The target is late expression factor 11 from Alphabaculovirus, possibly a single domain of it: MWLFKYGSHNINVYYLNQYYFFKSDEIKLLGSKIKNLHKYRTMRTILNEHEHIDVDHVLVYLNCFTDTEDIQNFILTKVYDVILNKKTY

The starting binder is an antibody Fv: VH: QVQLQESGAELMKPGASVKLSCKTSGYIFELYFIEWLKQRPGHGLEWVGEIFAVADDIKYNEKFKGRATFTADTSSNMAYMQLSSLTTEDSAIYYCARRRFTPLKGGEYWGQGTSVTVSS VL: DIVMTQSPSSLSVSAGEKVTLSCKSSQSLYSSRYRRNLLAWYQQKPGQAPKLLIYGASYRYSGVPDRFTGSGSGTDFTLTISSVQAEDLAVYYCQNLVSYPFTFGAGTKLELK

Predicted structure:
């Protein structure tokens, strides 16, 4: 398990059965300026139905907003380093 | 398990239009791109374009823009490609493939291909 | 459009030999957003759809044997098969994933003697 900090937000990442997961409730707290309402509503439904989601799904969600570029880059650098290099905590 | 099942072979006349289908299962359709690819004998693979099912995020290769049209039906998990004004150069195998939102991995899952033959 | 140039166009080798396939791009495939070269390699056996072998220039896709190694950066990329097996008879394609359209090379056909 890894804990990443982004501003005042805690982002927990879990490794189970060869997959990396995020907590949907933590991801829902990110972003505020919606740029695609239809995608946003679809993604909120998915996040409400699944307690954990993978990194690609996190990026689809964050892409619904205009104000999440920095945290997308944070995920693509810090979290992808763990995933692609298969580092353990 | 992820599966992409493409529609059956098509025999077409020049000037007609064809609509190819890609039925998907085993994953959340709304979270991935569906790509379309063309393969003529001896010409390798050609990227036609892609669609992200829940958004108006559609990209066409300029070579096919105006003739290729992508659609998706999230209620049935179906993607479609319509190709109009067919010529014999459109005779090919057409693939649908699923790629992740990020372009890091490319096409991870592919349909079996649909043969389109255009002859007079 | 990024032009992808593969060489050789075909190659005939004996089982067990080491082979090296080249893919060169007309522009850099390095993405500052992903901090990686966005280059994929595919294998297409006769009568089958392509299968992903290598992504990000050097990462083996799940289930790909260790004899396949991707390397290179920028505009020059290589797929190496350390000991060719009979089942490796295929055409190999590289693909640009850094910018639209996501162009392919013309392919390298691997034949066994």
């Amino acid at each position: 398990m890894w804990l990443f900090k982004y501003g005042s937000h805690n982002i927990n990442v879990y490794y189970l059965n060869q997959y990396y997961f995020f907590k949907s409730d933590e991801i829902k707290l990110l972003g505020s300026k919606i740029k695609n309402l239809h995608k946003y509503r679809t993604m909120r439904t998915i996040l409400n139905e699944h307690e954990h989601i993978d990194v690609d799904h996190v990026l689809v969600y964050l892409n619904c907003f205009t104000d999440t570029e920095d945290i997308q880059n944070f995920i693509l650098t810090k979290v992808y380093d763990v995933i692609l290099n298969k580092k353990t905590y | 398990q992820v599966q992409l099942q493409e529609s059956g072979a098509e025999l077409m006349k020049p000037g007609a239009s064809v609509k190819l289908s890609c039925k998907t299962s085993g994953y959340i359709f709304e979270l991935y791109f569906i790509e379309w690819l063309k393969q003529r004998p001896g010409h390798g693979l050609e990227w036609v374009g892609e669609i992200f099912a829940v958004a108006d995020d559609i990209k066409y290769n300029e070579k096919f823009k105006g003739r290729a049209t992508f659609t998706a039906d999230t209620s049935s998990n179906m993607a479609y490609m319509q190709l109009s004004s067919l010529t014999t150069e459109d005779s090919a195998i057409y693939y649908c493939a699923r790629r992740r939102f990020t372009p890091l991995k490319g096409g991870e899952y592919w349909g079996q291909g649909t043969s389109v033959t255009v002859s007079s | 459009d990024i032009v992808m140039t593969q060489s050789p166009s075909s190659l005939s080798v004996s089982a067990g030999e080491k082979v090296t396939l080249s893919c060169k791009s007309s522009q850099s495939l390095y993405s500052s957003r992903y901090r990686r070269n966005l280059l994929a390699w595919y294998q297409q056996k006769p009568g089958q759809a392509p299968k992903l072998l290598i992504y990000g220039a050097s990462y083996r896709y799940s289930g790909v044997p260790d004899r396949f190694t991707g390397s290179g950066s920028g505009t020059d990329f290589t797929l190496t098969i350390s000991s060719v097996q009979a089942e490796d008879l295929a055409v190999y394609y590289c693909q640009n994933l850094v910018s639209y359209p996501f162009t392919f090379g013309a392919g390298t056909k691997l034949e066994l003697k």

The site is mostly helical. The heavy chain covers Lys39 to Ile46 and Asp54 to Asn63, while the light chain lies along Glu69 to Leu84. Heavy and light residues carry the prefixes H: and L:, target residues have none, and numbering is sequential along each chain. All structures and outcomes here come from comparing computer predictions, not from measurements. Each variant is built on and judged against the incumbent, the best design so far.

H:L31V/H:T102Y is predicted to bind far worse. In the starting design, H:Leu31 of CDR-H1 rests against Met43, Ile46, His57 and Val60, and H:Thr102 of CDR-H3 hydrogen-bonds to Asp56. Valine may fall short, or tyrosine may crowd its neighbours, but the variant has no reliable pose to inspect.

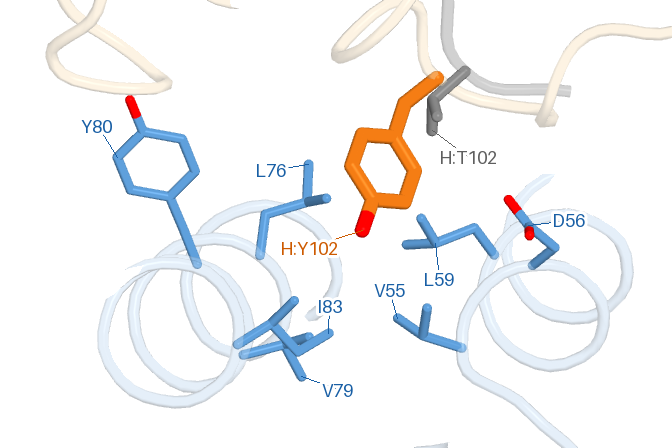
H:T102Y near Asp56, Leu59 and Tyr80, with the old side chain gray, the new one orange and target residues blue. Only one of the repeated predictions is pictured each time, with dashes for its possible hydrogen bonds; some don't hold up in repeat predictions, and the text doesn't count them.

With H:F52Y/L:R33F, computed binding drops sharply and the pose is uncertain. H:Phe52 of CDR-H2 touches Lys39 and Val60. L:Arg33 of CDR-L1 forms a salt bridge with Glu69, hydrogen-bonds to Gln72 and leans on Leu76. Phenylalanine cannot make either polar link, a plausible cost.

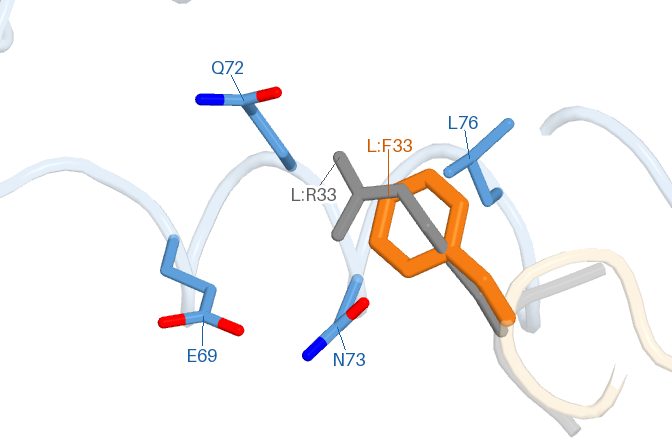
L:R33F beside Glu69, Gln72, Asn73 and Leu76.

H:L31M/L:Y34R is expected to reduce affinity greatly. It replaces the branched leucine with a more flexible chain and puts a charge where L:Tyr34 meets the hydrophobic Leu76. Either could loosen the packing, though no dependable structure emerges.

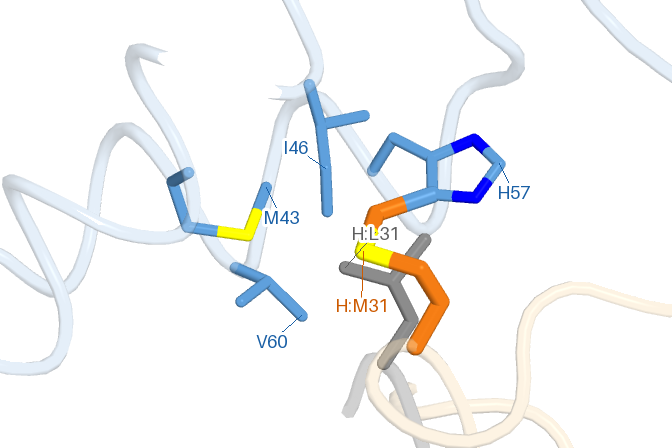
H:L31M among Met43, Ile46, His57 and Val60.

H:T102Y/L:R36F also sends computed binding far down, leaving the placement unresolved. L:Arg36 pairs with Asp81 and lies against Leu84, so the variant removes a salt bridge as well as the small hydroxyl side chain facing Asp56.

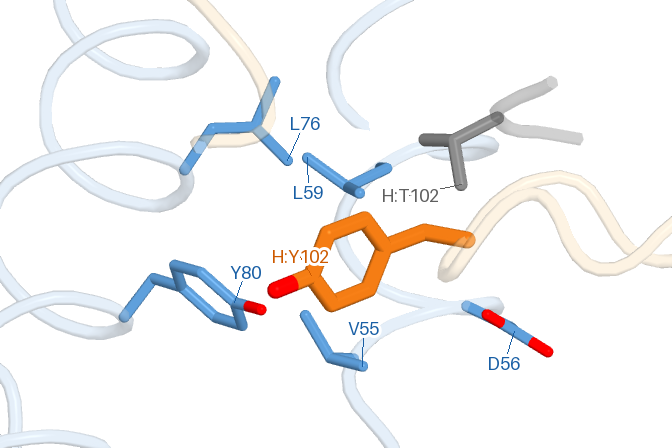
H:T102Y with Val55, Asp56, Leu59, Leu76 and Tyr80.

For H:L31F/H:V54F, the prediction is much weaker binding. H:Val54 of CDR-H2 touches Lys39 and Thr42, close to the surface that H:Leu31 covers. Two new rings might be too much for this area, but without a trustworthy pose that remains a guess.

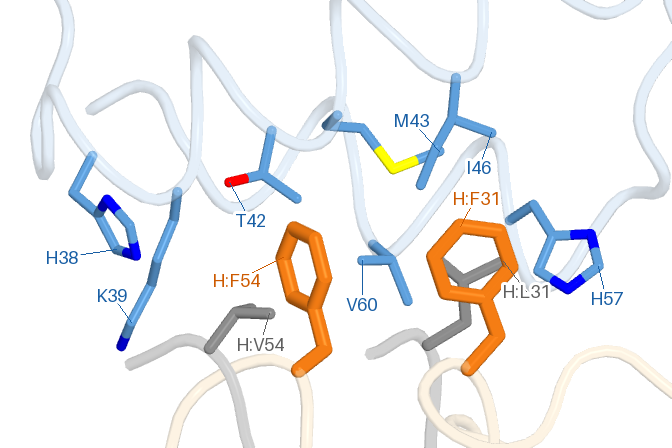
H:L31F/H:V54F near Lys39, Thr42, Met43, Ile46 and Val60.

L:Y34F/L:R36W is predicted to bind far worse, again with no settled pose. Phenylalanine keeps the ring that meets Leu76, whereas tryptophan cannot offer Asp81 a positive charge. That makes the arginine's loss the more obvious suspect, though the edits are not separated.

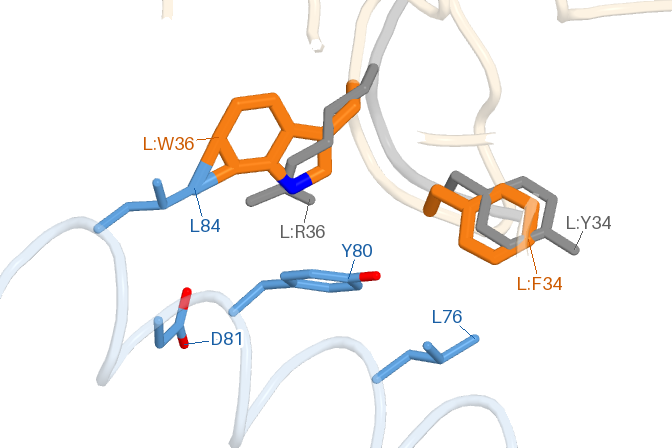
L:Y34F/L:R36W beside Leu76, Tyr80, Asp81 and Leu84.

With H:I28L/H:V54Y, computed binding goes down. The first edit reshapes the CDR-H1 side chain touching Ile46, and the second brings a large ring with a polar tip toward Lys39 and Thr42. The modelled complex is too uncertain to show which matters.

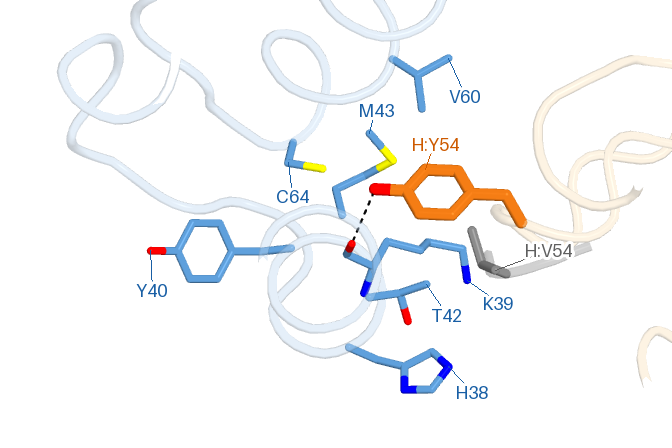
H:V54Y near Lys39, Thr42, Met43, Val60 and Cys64.

H:V54F/H:A55N is expected to enhance affinity and becomes the incumbent. H:Phe54 keeps valine's contacts with Lys39 and Thr42 and extends to Met43, Val60 and Cys64, apparently filling a hydrophobic patch between two helices. H:Asn55 reaches Lys39, where alanine had no steady contact, while H:Glu30 loses Thr42. Both edits may contribute, and the earlier setback with H:V54F probably depended on its partner, H:L31F.

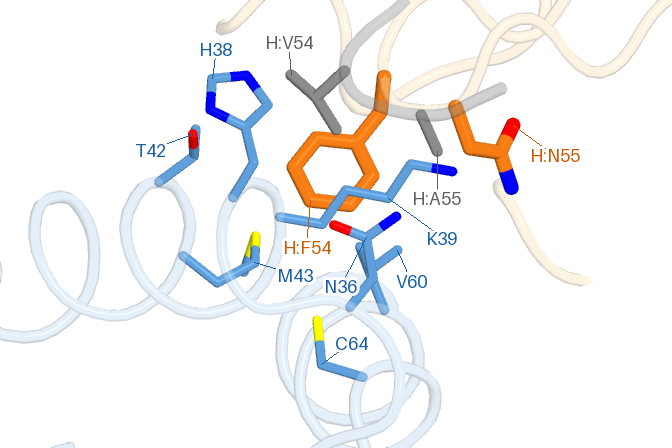
H:V54F/H:A55N with Lys39, Thr42, Met43, Val60 and Cys64.

H:F52L/L:Y34F lowers computed binding steeply and yields no convincing pose. H:Phe52 now touches only Val60, and leucine may cover it less well. The hydroxyl of L:Tyr34 could also matter in a way its contact with Leu76 does not reveal.

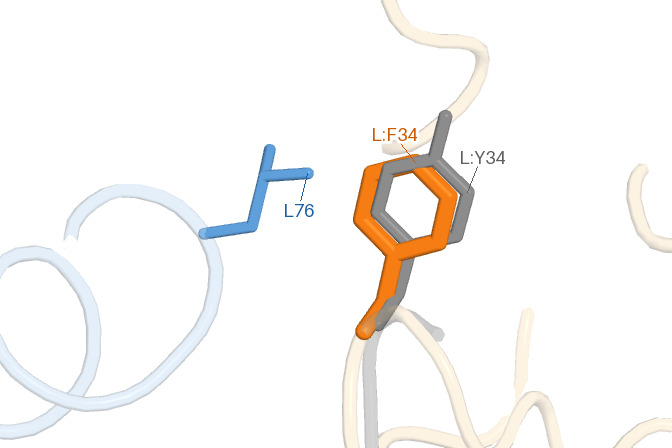
L:Y34F next to Leu76.

H:N55Q/H:R100Y is predicted to bind better and is carried forward. The longer H:Gln55 still touches Lys39. In CDR-H3, H:Tyr100 stays against Asp56 but gives up arginine's salt bridges to Asp54 and Asp56, so those bridges appear dispensable. The gain may come from elsewhere: H:Ile28 reaches His50, H:Glu30 meets Ile46 and H:Thr102 hydrogen-bonds to Tyr80, although L:Ser62 loses a hydrogen bond to Gln18.

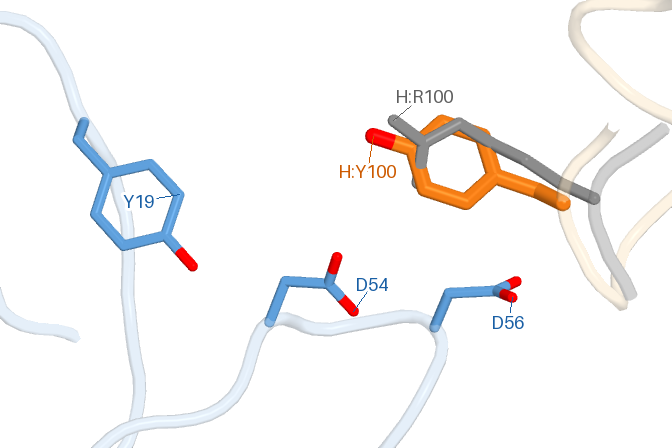
H:R100Y near Tyr19, Asp54 and Asp56.

H:F54Y/L:R35S is expected to reduce affinity substantially. H:Tyr54 retains only Thr42, losing Lys39, Met43, Val60 and Cys64, as though the patch cannot accommodate its hydroxyl. The short L:Ser35 only grazes Thr77, which arginine lay against. H:Asp56 gains a hydrogen bond to Asn36, but the links from H:Glu30 to Ile46, H:Tyr32 to Asp54 and H:Gln55 to Lys39 disappear.

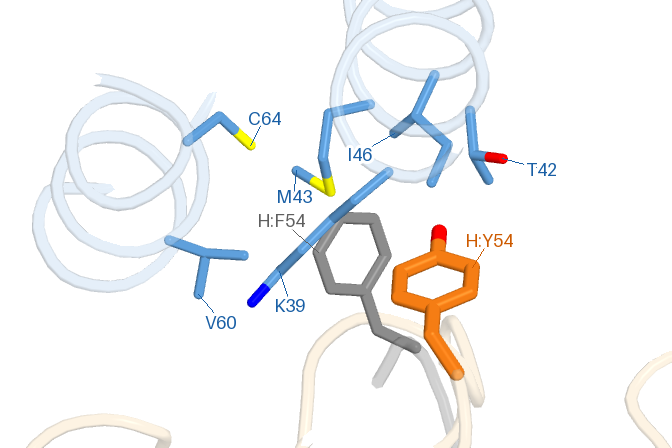
H:F54Y with Lys39, Thr42, Met43, Val60 and Cys64.

With H:L31R/H:F54V, computed binding falls a long way and no clear pose remains. Arginine brings a charge to leucine's place against Met43, Ile46 and His57, while valine withdraws the ring from the neighbouring patch. Both plausibly weaken the hydrophobic packing.

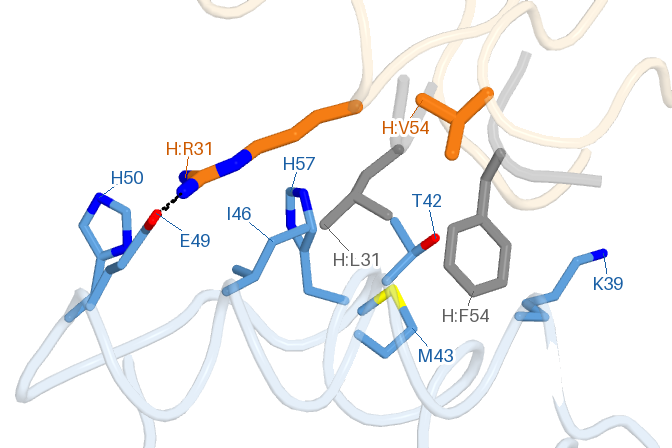
H:L31R/H:F54V near Lys39, Thr42, Met43, Ile46 and His57.

H:I28V/H:Y100P is predicted to bind worse. The shorter H:Val28 no longer holds Ile46 or His50, and H:Pro100 scarcely reaches Asp56. CDR-H1 loosens more broadly, with H:Glu30 and H:Leu31 leaving Ile46 and H:Tyr32 losing its hydrogen bond to His57. New contacts from H:Tyr109 to Tyr19 and L:Ser62 to Gln18 evidently do not compensate.

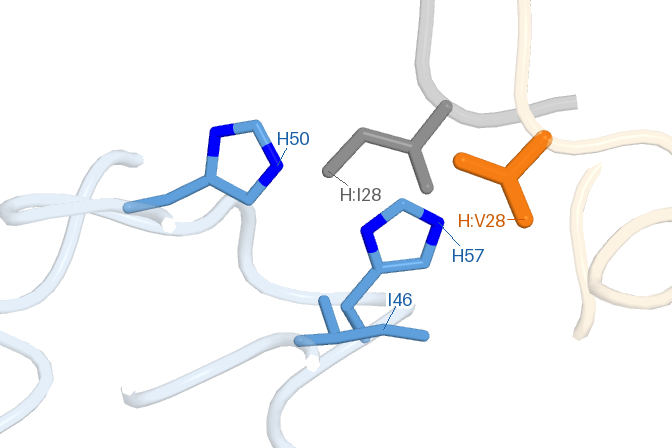
H:I28V beside Ile46, His50 and His57.

Computed binding goes up with H:Y100K/L:Y55F, which takes over as the incumbent. H:Lys100 keeps the contact with Asp56 and restores a salt bridge to Asp54. In the framework, L:Phe55 touches Leu84 just as tyrosine did. Lysine suits the acidic spot, and removing a hydroxyl may suit the leucine, but the contacts do not explain why the earlier arginine design ranks below both tyrosine and lysine designs.

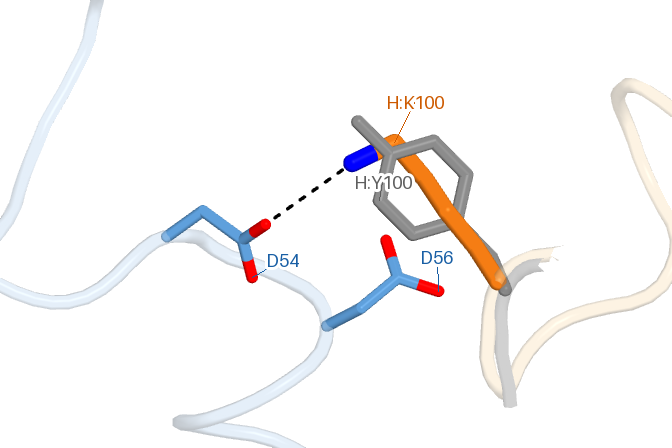
H:Y100K beside Asp54 and Asp56.

H:L31H/L:S62Q is expected to reduce affinity heavily, with the binder's position left in doubt. L:Ser62 of CDR-L2 has no steady target contact at this stage. Suspicion therefore falls on the polar histidine ring, which replaces leucine against Met43, Ile46 and His57.

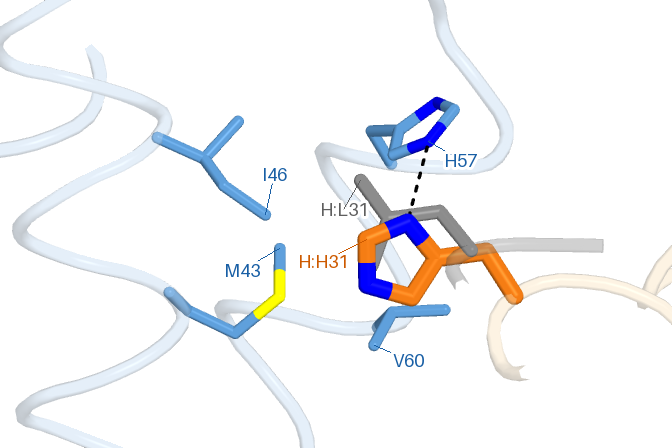
H:L31H among Met43, Ile46, His57 and Val60.

H:T102W/L:R36W is predicted to bind far worse and gives no credible pose. In the incumbent, H:Thr102 hydrogen-bonds to Asp56 through both backbone and side chain, and also to Tyr80. L:Arg36 now bonds to the backbone of Leu76 and rests on Leu84. Two bulky indoles probably cannot reproduce that geometry.

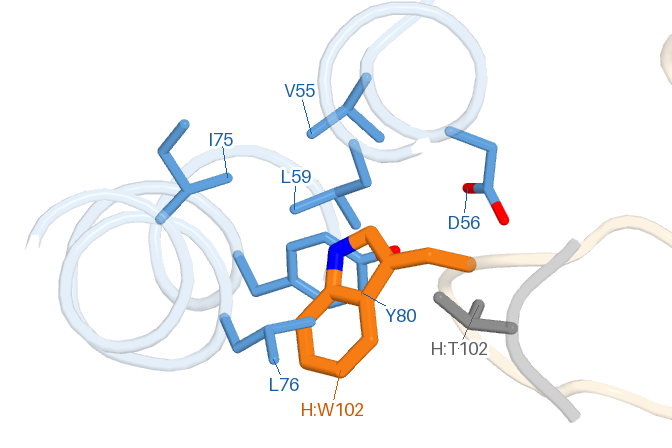
H:T102W near Asp56, Leu59, Leu76 and Tyr80, with the variant laid onto the earlier design's pose.

With H:E30D/H:F101I, computed binding goes down. The shorter H:Asp30 loses Ile46, and the binder shifts. H:Phe101 had covered Leu59 and Val60 and made a backbone hydrogen bond to Asp56; isoleucine instead touches Met43, Asp56, His57 and Val60. H:Leu31 gains His50 and a backbone bond to His57, and H:Thr102 settles against Asp56. However, H:Leu31 leaves Met43, H:Ile28 leaves Ile46 and H:Tyr32 loses its bond to Asp54, suggesting a poorer fit overall.

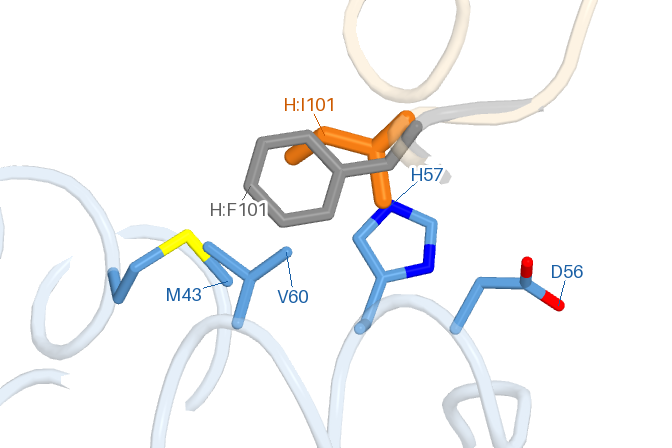
H:F101I with Met43, Asp56, His57 and Val60, with the old binder laid onto the new pose.

The best design is the incumbent reached with H:Y100K/L:Y55F. It differs from the start by H:V54F/H:A55Q/H:R100K/L:Y55F, has a confidently modelled interface and is predicted to bind far better.

Its sequence is: VH: QVQLQESGAELMKPGASVKLSCKTSGYIFELYFIEWLKQRPGHGLEWVGEIFAFQDDIKYNEKFKGRATFTADTSSNMAYMQLSSLTTEDSAIYYCARRKFTPLKGGEYWGQGTSVTVSS VL: DIVMTQSPSSLSVSAGEKVTLSCKSSQSLYSSRYRRNLLAWYQQKPGQAPKLLIFGASYRYSGVPDRFTGSGSGTDFTLTISSVQAEDLAVYYCQNLVSYPFTFGAGTKLELK

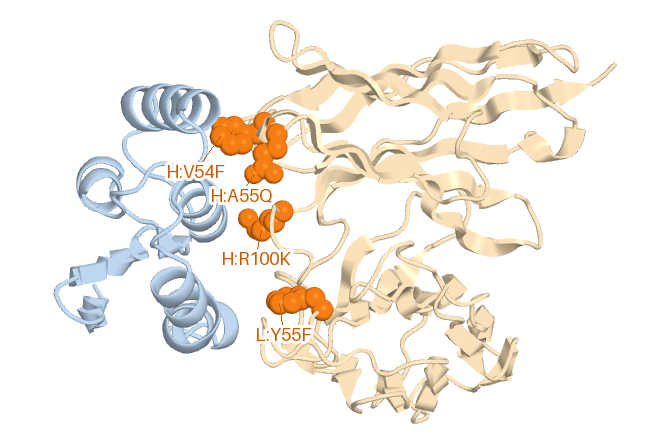
The whole final complex, with the target pale blue, the binder pale orange and side chains that differ from the start as orange spheres.

What does this target want? Edits always came in pairs, so single-position lessons are inferences. The predictions favor hydrophobic coverage of Met43, Ile46, Val60 and Cys64, shared among H:Ile28, H:Leu31, H:Phe52 and H:Phe54, with H:Phe101 on Leu59 and Val60. Beside this, H:Glu30 reaches Ile46 and H:Gln55 reaches Lys39.

Around Asp54 and Asp56, they favor a long side chain such as H:Lys100, whose charge is suitable but apparently optional, together with hydrogen bonds from H:Tyr32 and the small H:Thr102. Along the stretch from Glu69 to Leu84, they favor keeping L:Arg33, L:Arg35 and L:Arg36 for reach and polar bonds, L:Tyr34 on Leu76, and H:Leu104, L:Phe55 and L:Tyr59 around Leu84.

The changes to avoid are those that recur in variants predicted to bind worse: replacing H:Leu31, putting tyrosine at H:54 or a large ring at H:102, and trading the CDR-L1 arginines for aromatics. Shortening the side chains that reach Ile46 also looks unfavorable.